The site considered here posed a problem of polar recognition. It lay on a GntR family transcriptional regulator from Actinomycetes, where helices and adjoining loops displayed acidic, basic and amide side chains with only modest nonpolar surface among them. Such groups are well solvated in water, so a binder that covers them has to offer suitable partners in return.

The target sequence was: MPNRPADYLRVVNGITEQINSGELAVGDKLPTYAQLADQYSVSVSTAQAALRILRDRGLVEGQQGKGTFVAEH

The starting design was an antibody Fv with the sequence: VH: DVQLQESGPGLVKPSQSLSLTCTVTGYSITSVNKWNWIRQFPGNELEWMGYIEYDGYISYNPSLKSRISITRDTSKNQFFLQLNPVTTEDTATYYCARSRFFPGILDYWGQGTLVTVSA VL: DIKMTQSPSLMSASPGEKVTMTCSASSSVSLFYWYQQKPRSSPKPWIYLASNLASGVPARFSGSGSGTSYSLTISSMEAEDAATYYCQQSKRGISTFGAGTKLEIK

Modelled complex:
């Protein structure tokens, strides 16, 4: 298949799989936007968009000034 | 329980192509991770060569970009390295290794295979 | 593009001594790792994200640093700690390693 997911979906899918497998546990802190951008080779704005999608899906939650964490669900 | 094993010819002539296979057991290469090639020169210096992600995204070391190809066969749970052309400076032990997105450390390595480039 | 410089290249320590080795990056990095390698073995994950011990790593190890300056410390040298230690950074999907610090037991 020549189709690849858009870069923000690549980040969303990667984090979702780690949460579903238990590699990221409830309450674990996710890497910063800059760390995600470096890890996935994407822009910071792409990393931000990905985390917004994860938040909208209830998989993560933000604390302003403290970062993003795996949500209880 | 995840294991990686390198295989391929141990001797390659200059100007020819180096081709290696990494066979992965205990984990699917289409699961959300990165599948890396790293080499270790005589004198023990390590060089990251590149990776292929679960969905086929590829990153190469810029110093190798004109000579390197990383591919995979998901039906055999294998990924491959091709380096073409090679010189004697490409003599090294070649490792395949897994890294996760989080944490991004290289957590499982193969045992390594020595490739000697010699006339 | 980012050069990782490890210092010293070779060092020795007696059992019980505190050991500190350093790794410098030529520009600021945020993804930083350490590996331990013993002869005829593959490198092992040791410290991730500068300061977190990988599974099975003894508590006498610690890592610190940020930006361009990082260190690995062993609070009390044990014979089994004799190995070569490599630092690694990743930026924009591209990784580089330091040249290694070989640590020997006296």
């Amino acid at each position: 298949m020549p189709n690849r997911p858009a870069d923000y979906l690549r980040v969303v899918n990667g984090i979702t799989e780690q949460i579903n497998s238990g590699e990221l546990a409830v309450g674990d802190k996710l890497p910063t936007y800059a760390q995600l951008a470096d890890q996935y080779s994407v822009s910071v704005s792409t990393a931000q968009a990905a985390l917004r999608i994860l938040r909208d899906r209830g998989l993560v939650e933000g604390q302003q000034g403290k970062g993003t964490f795996v949500a209880e669900h | 329980d995840v294991q990686l094993q390198e295989s391929g010819p141990g001797l390659v002539k200059p100007s020819q192509s180096l081709s290696l296979t990494c066979t992965v057991t205990g984990y699917s290469i289409t699961s959300v991770n990165k599948w890396n090639w790293i080499r270790q020169f005589p004198g023990n210096e390590l060089e990251w060569m590149g990776y292929i992600e679960y969905d086929g995204y590829i990153s190469y070391n810029p110093s190798l970009k004109s000579r390197i190809s990383i591919t995979r066969d998901t039906s055999k749970n294998q990924f491959f390295l091709q380096l073409n052309p090679v010189t004697t400076e490409d003599t090294a032990t070649y490792y395949c290794a897994r890294s996760r997105f989080f944490p991004g450390i290289l957590d499982y390595w193969g045992q390594g295979t020595l490739v000697t480039v010699s006339a | 593009d980012i050069k990782m410089t490890q210092s010293p290249s070779l060092m020795s320590a007696s059992p019980g001594e505190k050991v500190t080795m350093t790794c410098s990056a030529s520009s600021s990095v945020s993804l930083f790792y350490w590996y331990q390698q013993k002869p005829r073995s593959s490198p092992k994950p040791w410290i991730y994200l500068a300061s977190n011990l990988a599974s099975g790593v003894p508590a006498r190890f610690s890592g610190s640093g940020s930006g361009t300056s990082y260190s690995l410390t062993i609070s009390s040298m044990e014979a089994e700690d004799a190995a070569t230690y490599y630092c690694q950074q990743s930026k924009r999907g591209i990784s580089t390693f330091g040249a290694g610090t070989k640590l020997e037991i006296k």

Heavy-chain residues carry the prefix H: and light-chain residues L:, while target residues have no prefix. Numbering runs sequentially along each chain and follows no antibody scheme. Nothing was measured in the laboratory; the structures and the effect of every mutation were computed predictions.

In the starting model, CDR-H2 faced the target's Arg4 and Arg10, and CDR-H1 rested against Gly14 and Glu17. CDR-H3 placed H:Arg100 by Glu23 and two phenylalanines around Gln39, while the light chain gathered around Gln35 and Asp38. Each trial was made on the best design so far, called the current lead, and compared with it.

The first trial put serine in place of H:Asn33, and the variant scored above the starting design. Neither residue kept a steady contact with the target, so the contacts did not explain the gain. An indirect effect on CDR-H1 was possible, since the neighbors on both sides touched the target. The serine was carried forward.

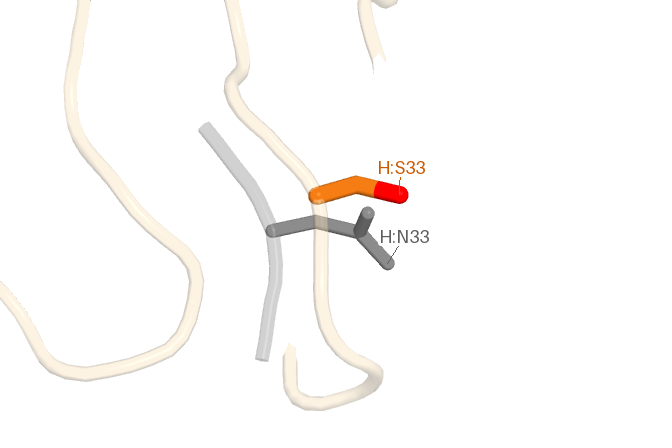
Serine in place of H:Asn33, with no target residue near enough to draw; in the close-ups, old side chains are gray, new ones orange and target residues blue. In every panel, a dashed line is a polar contact in that particular model; the text follows the consensus of the predictions, so the two can differ.

With valine in place of H:Tyr57, computed binding went down. The tyrosine in CDR-H2 had lain against Arg4, Arg10 and Ser41, whereas the short, branched valine reached only Arg4. New contacts appeared elsewhere, including a salt bridge from H:Asp55 to Arg10, but evidently did not compensate. The position seemed to need a longer reach, and the tyrosine stayed.

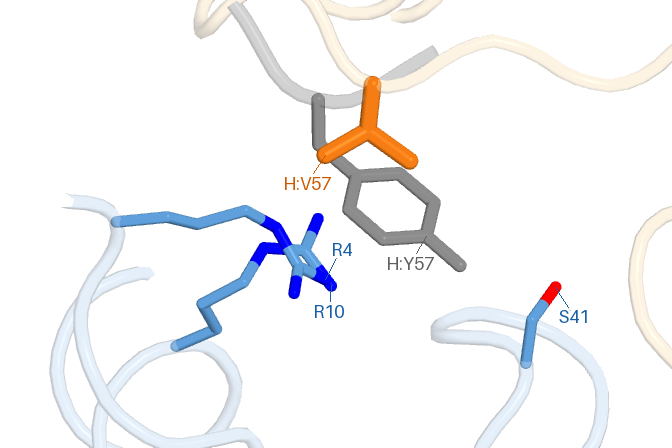
Valine in place of H:Tyr57, shown with Arg4, Arg10 and Ser41 of the target.

Aspartate in place of H:Glu53 gave a design that scored below the current lead. Both acids formed a salt bridge with Arg10, and H:Phe101 even gained contact with Gln39, so no lost interaction accounted for the result. Being one methylene shorter, aspartate may have met the arginine with poorer geometry. Glutamate was retained.

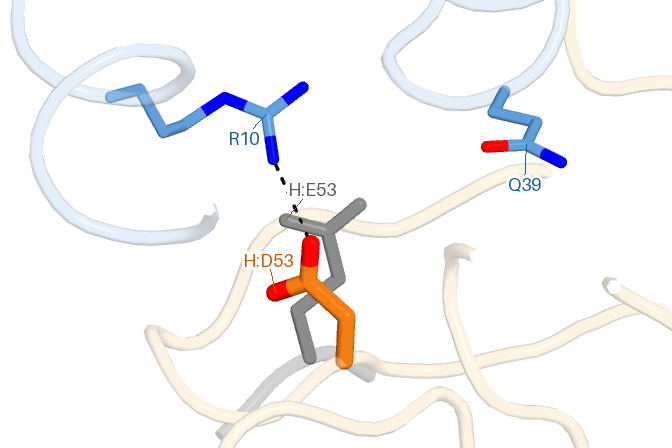
Aspartate in place of H:Glu53, shown with the target's Arg10 and Gln39.

A variant with asparagine in place of L:Ser30 was predicted to bind more tightly. In the current lead, this CDR-L1 serine had only hydrogen-bonded to Asp38. Asparagine kept that bond, added one from its backbone to Gln35, and settled against Ala34 and Gln35. The larger side chain apparently covered more of the helix while still offering the carboxylate a donor. It joined H:Ser33 in the current lead.

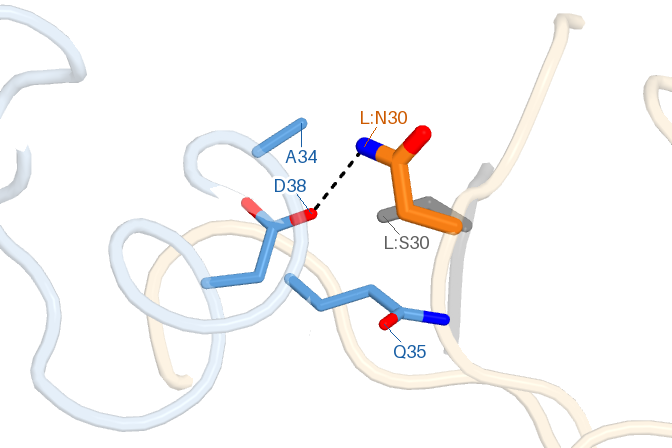
Asparagine in place of L:Ser30, shown with the target's Ala34, Gln35 and Asp38.

The next trial combined glutamine in place of H:Phe101 with glutamine in place of L:Leu31, and computed binding fell sharply. The phenylalanine had rested on Tyr40 and hydrogen-bonded through its backbone to Gln39, while the leucine had covered Gln35, Asp38 and Gln39. The variant could not be placed reliably on the target, so its contacts were unknown. Removing two nonpolar side chains around Gln39 was a plausible cause, but their shares could not be separated. Neither mutation was kept.

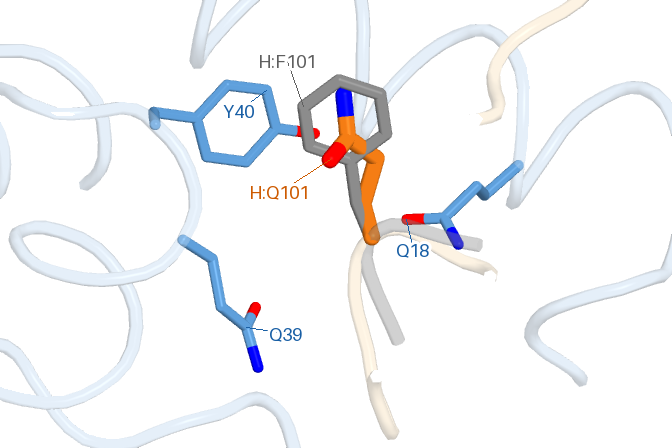
Glutamine in place of H:Phe101, one of the two mutations, shown with the target's Gln18, Gln39 and Tyr40.

Threonine in place of L:Tyr33 lowered computed binding. The tyrosine had only grazed Gln39, and threonine made no lasting contact with the target. So faint a contact was a thin explanation; the ring may also have supported the surrounding binder loops. The current lead kept its tyrosine.

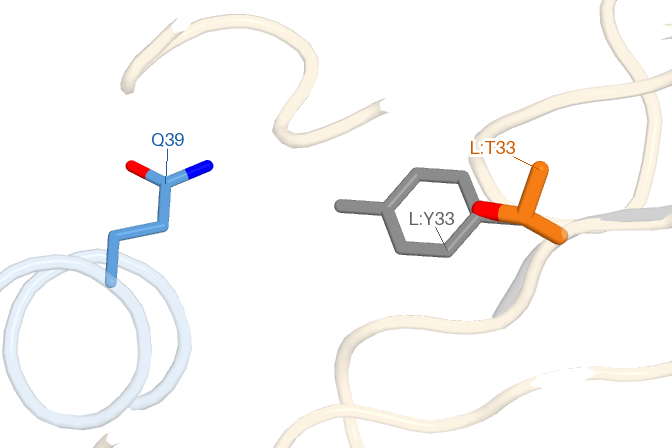
Threonine in place of L:Tyr33, shown with the target's Gln39.

When isoleucine was put in place of H:Phe101, the design was predicted to bind more weakly. The backbone hydrogen bond to Gln39 and the contact with Tyr40 both survived, leaving no obvious loss. A flat aromatic ring may have fitted against Tyr40 better than a branched aliphatic group, suggesting that nonpolar character alone was insufficient. Phenylalanine remained.

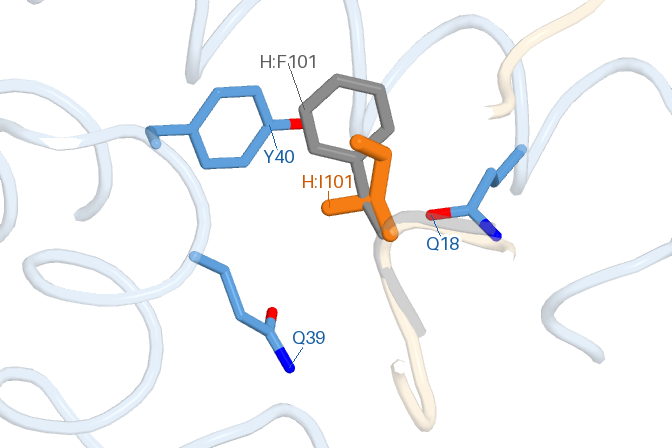
Isoleucine in place of H:Phe101, shown with the target's Gln18, Gln39 and Tyr40.

Tryptophan in place of H:Phe102 left computed binding about the same. The phenylalanine had sat against Leu24 and Pro31, a small nonpolar patch formed by target loops. The larger indole kept Pro31 but exchanged Leu24 for Gln35 and Gln39, and L:Asn30 lost touch with Ala34. These gains and losses seemed to cancel, and the mutation was not adopted.

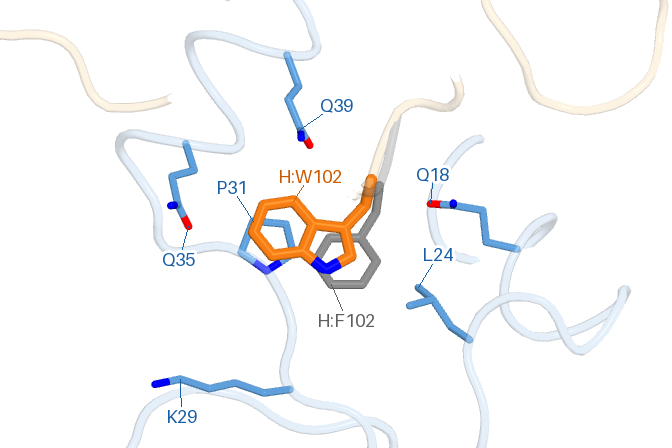
Tryptophan in place of H:Phe102, with target residues including Leu24, Pro31, Gln35 and Gln39.

A design carrying lysine in place of L:Arg92 scored roughly level with the current lead. Both residues hydrogen-bonded to Asp38 and Ser41 through the CDR-L3 backbone, which an exchange of basic side chains could readily preserve. Arginine was left in place.

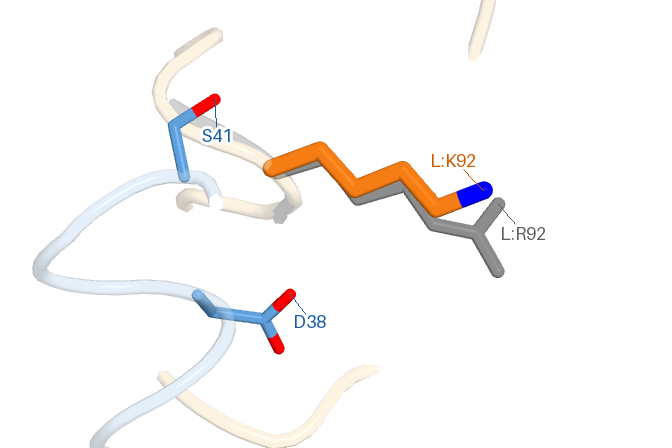
Lysine in place of L:Arg92, shown with the target's Asp38 and Ser41.

Leucine in place of H:Val32 was then tried together with arginine in place of H:Tyr57, and computed binding went up. The valine had touched only Glu17 in the current lead, whereas the longer leucine spanned Gly14, Glu17 and Gln18, where glycine's lack of a side chain presumably left room on the helix. The arginine gave up the tyrosine's contact and hydrogen bond with Ser41 but formed a salt bridge with Asp7. It also lay against Arg10, a meeting of like charges perhaps eased by the nearby H:Glu53 and H:Asp55.

Elsewhere, H:Phe101 gained contact with Gln39 and the H:Phe102 backbone bonded to Gln18, while backbone hydrogen bonds from L:Arg92 to Ser41 and from L:Gly93 to Asp38 were lost. Neither mutation was tested alone, so the gain belonged to the pair, and both entered the current lead.

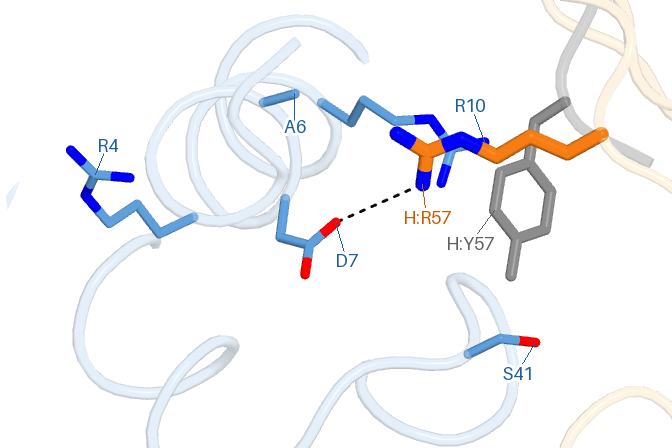
Arginine in place of H:Tyr57, one of the two mutations, with target residues including Asp7, Arg10 and Ser41.

Phenylalanine in place of L:Leu31 made no appreciable difference to computed binding. The ring covered Gln35, Asp38 and Gln39 just as leucine had. L:Gly93 recovered a backbone hydrogen bond to Asp38, while L:Asn30 lost its contact with Ala34. Either nonpolar shape appeared able to lie along these polar side chains, and leucine was retained.

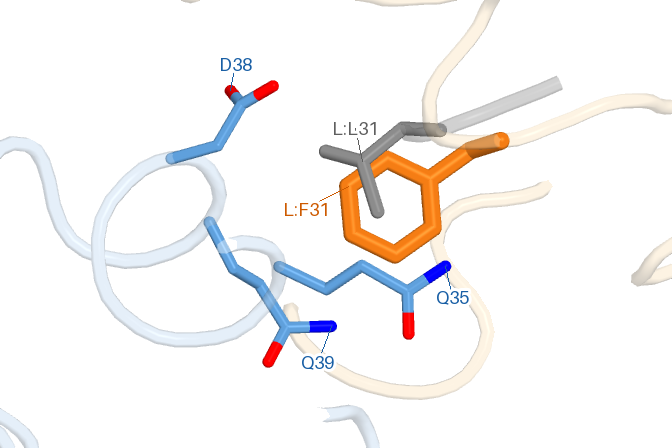
Phenylalanine in place of L:Leu31, shown with the target's Gln35, Asp38 and Gln39.

Pairing asparagine in place of H:Lys34 with methionine in place of L:Asn30 produced a design that scored far below the current lead. The lysine had hydrogen-bonded to the backbone of Gln39, and L:Asn30 had bonded to Gln35 and Asp38. No trustworthy arrangement of the complex emerged. Asparagine may have been too short to replace the lysine, and methionine's side chain offered Asp38 no donor, but either or both could have been responsible. Both were discarded.

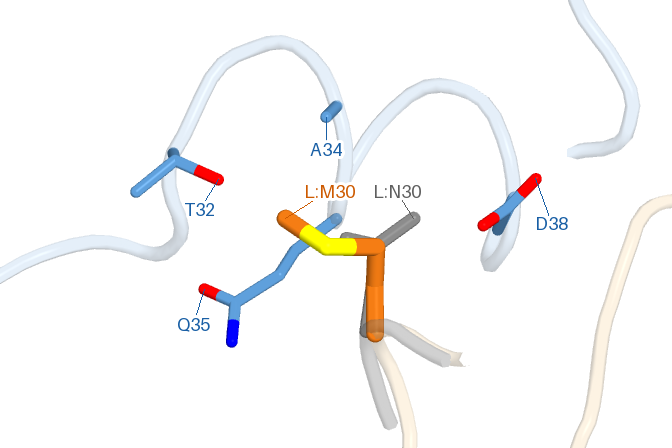
Methionine in place of L:Asn30, one of the two mutations, shown with the target's Thr32, Ala34, Gln35 and Asp38.

With glutamate in place of L:Arg92, computed binding was essentially unchanged. The backbone hydrogen bond to Asp38 persisted despite the reversal of charge. Together with the lysine result, this suggested that the position contributed mainly through its main chain. The current lead was not altered.

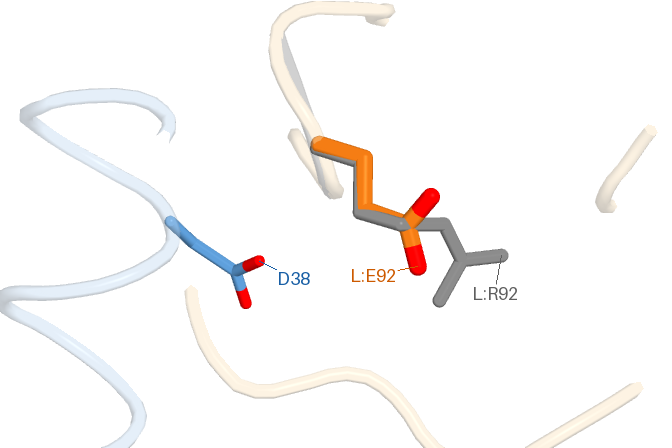
Glutamate in place of L:Arg92, shown with the target's Asp38.

The variant with tyrosine in place of H:Asp55 was predicted to bind much more weakly. Tyrosine still touched Arg10 and hydrogen-bonded to it, but the aspartate's salt bridge was gone. H:Arg57 also lost both its bridge to Asp7 and its contact with Arg10, and lay against Arg4 instead. The acid had probably helped to hold two positive side chains together, which a bulky neutral ring could not do. Aspartate stayed.

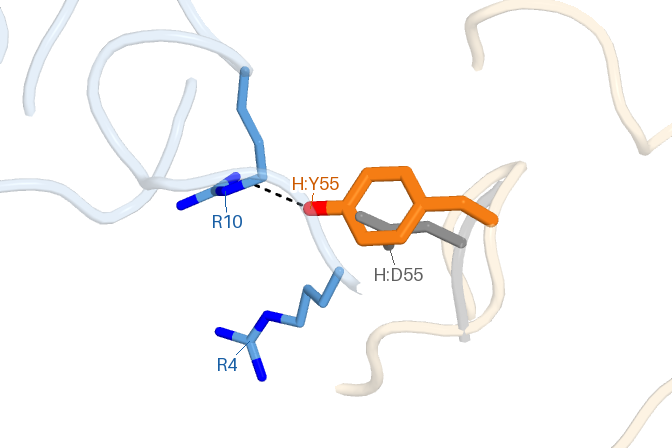
Tyrosine in place of H:Asp55, shown with the target's Arg4 and Arg10.

Histidine in place of L:Leu31 sent computed binding steeply down. It kept Gln35 and Gln39 but no longer touched Asp38, and the adjacent L:Asn30 stopped resting against Ala34 and Gln35. Because phenylalanine had been tolerated, the presence of a ring was an unlikely cause. More probably the polar imidazole sat poorly here and disturbed its neighbor. The mutation was rejected.

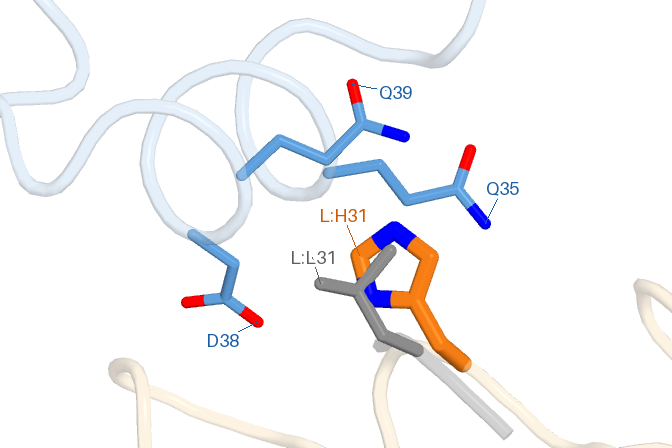
Histidine in place of L:Leu31, shown with the target's Gln35, Asp38 and Gln39.

The best design overall therefore carried H:Leu32, H:Ser33, H:Arg57 and L:Asn30. It scored far above the starting design, and its interface was predicted with confidence.

Its sequence was: VH: DVQLQESGPGLVKPSQSLSLTCTVTGYSITSLSKWNWIRQFPGNELEWMGYIEYDGRISYNPSLKSRISITRDTSKNQFFLQLNPVTTEDTATYYCARSRFFPGILDYWGQGTLVTVSA VL: DIKMTQSPSLMSASPGEKVTMTCSASSSVNLFYWYQQKPRSSPKPWIYLASNLASGVPARFSGSGSGTSYSLTISSMEAEDAATYYCQQSKRGISTFGAGTKLEIK

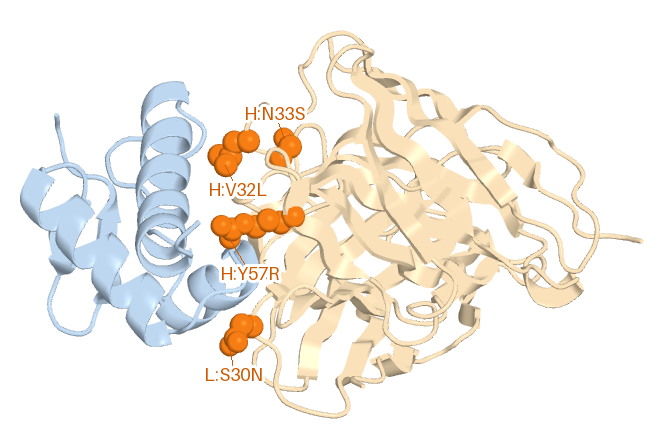
The whole final complex, with the target in pale blue, the binder in pale orange and the side chains that differ from the start as orange spheres.

Taken together, the predictions favored matched charges on one side of the site: glutamate at H:53 and aspartate at H:55 for Arg10, with arginine at H:57 reaching Asp7. That arginine was favored in combination with leucine at H:32, which lay along Gly14, Glu17 and Gln18. The best model also held H:Arg100 against Glu17 and Glu23, and H:Lys34 against the Gln39 backbone, although neither was varied alone.

Around Gln39, the predictions favored nonpolar cover, with phenylalanine at H:101 against Tyr40, either aromatic residue tested at H:102 beside Pro31, and leucine or phenylalanine at L:31. Asparagine at L:30 supplied both coverage and a donor for Asp38. Serine at H:33 and tyrosine at L:33 were preferred despite little or no contact, while L:92 accepted either charge. The changes to avoid, by these predictions, were shortening the side chain at H:53 or H:57, trading the acid at H:55 for a bulky neutral residue, removing the ring at H:101 or L:33, and placing a polar residue such as histidine at L:31.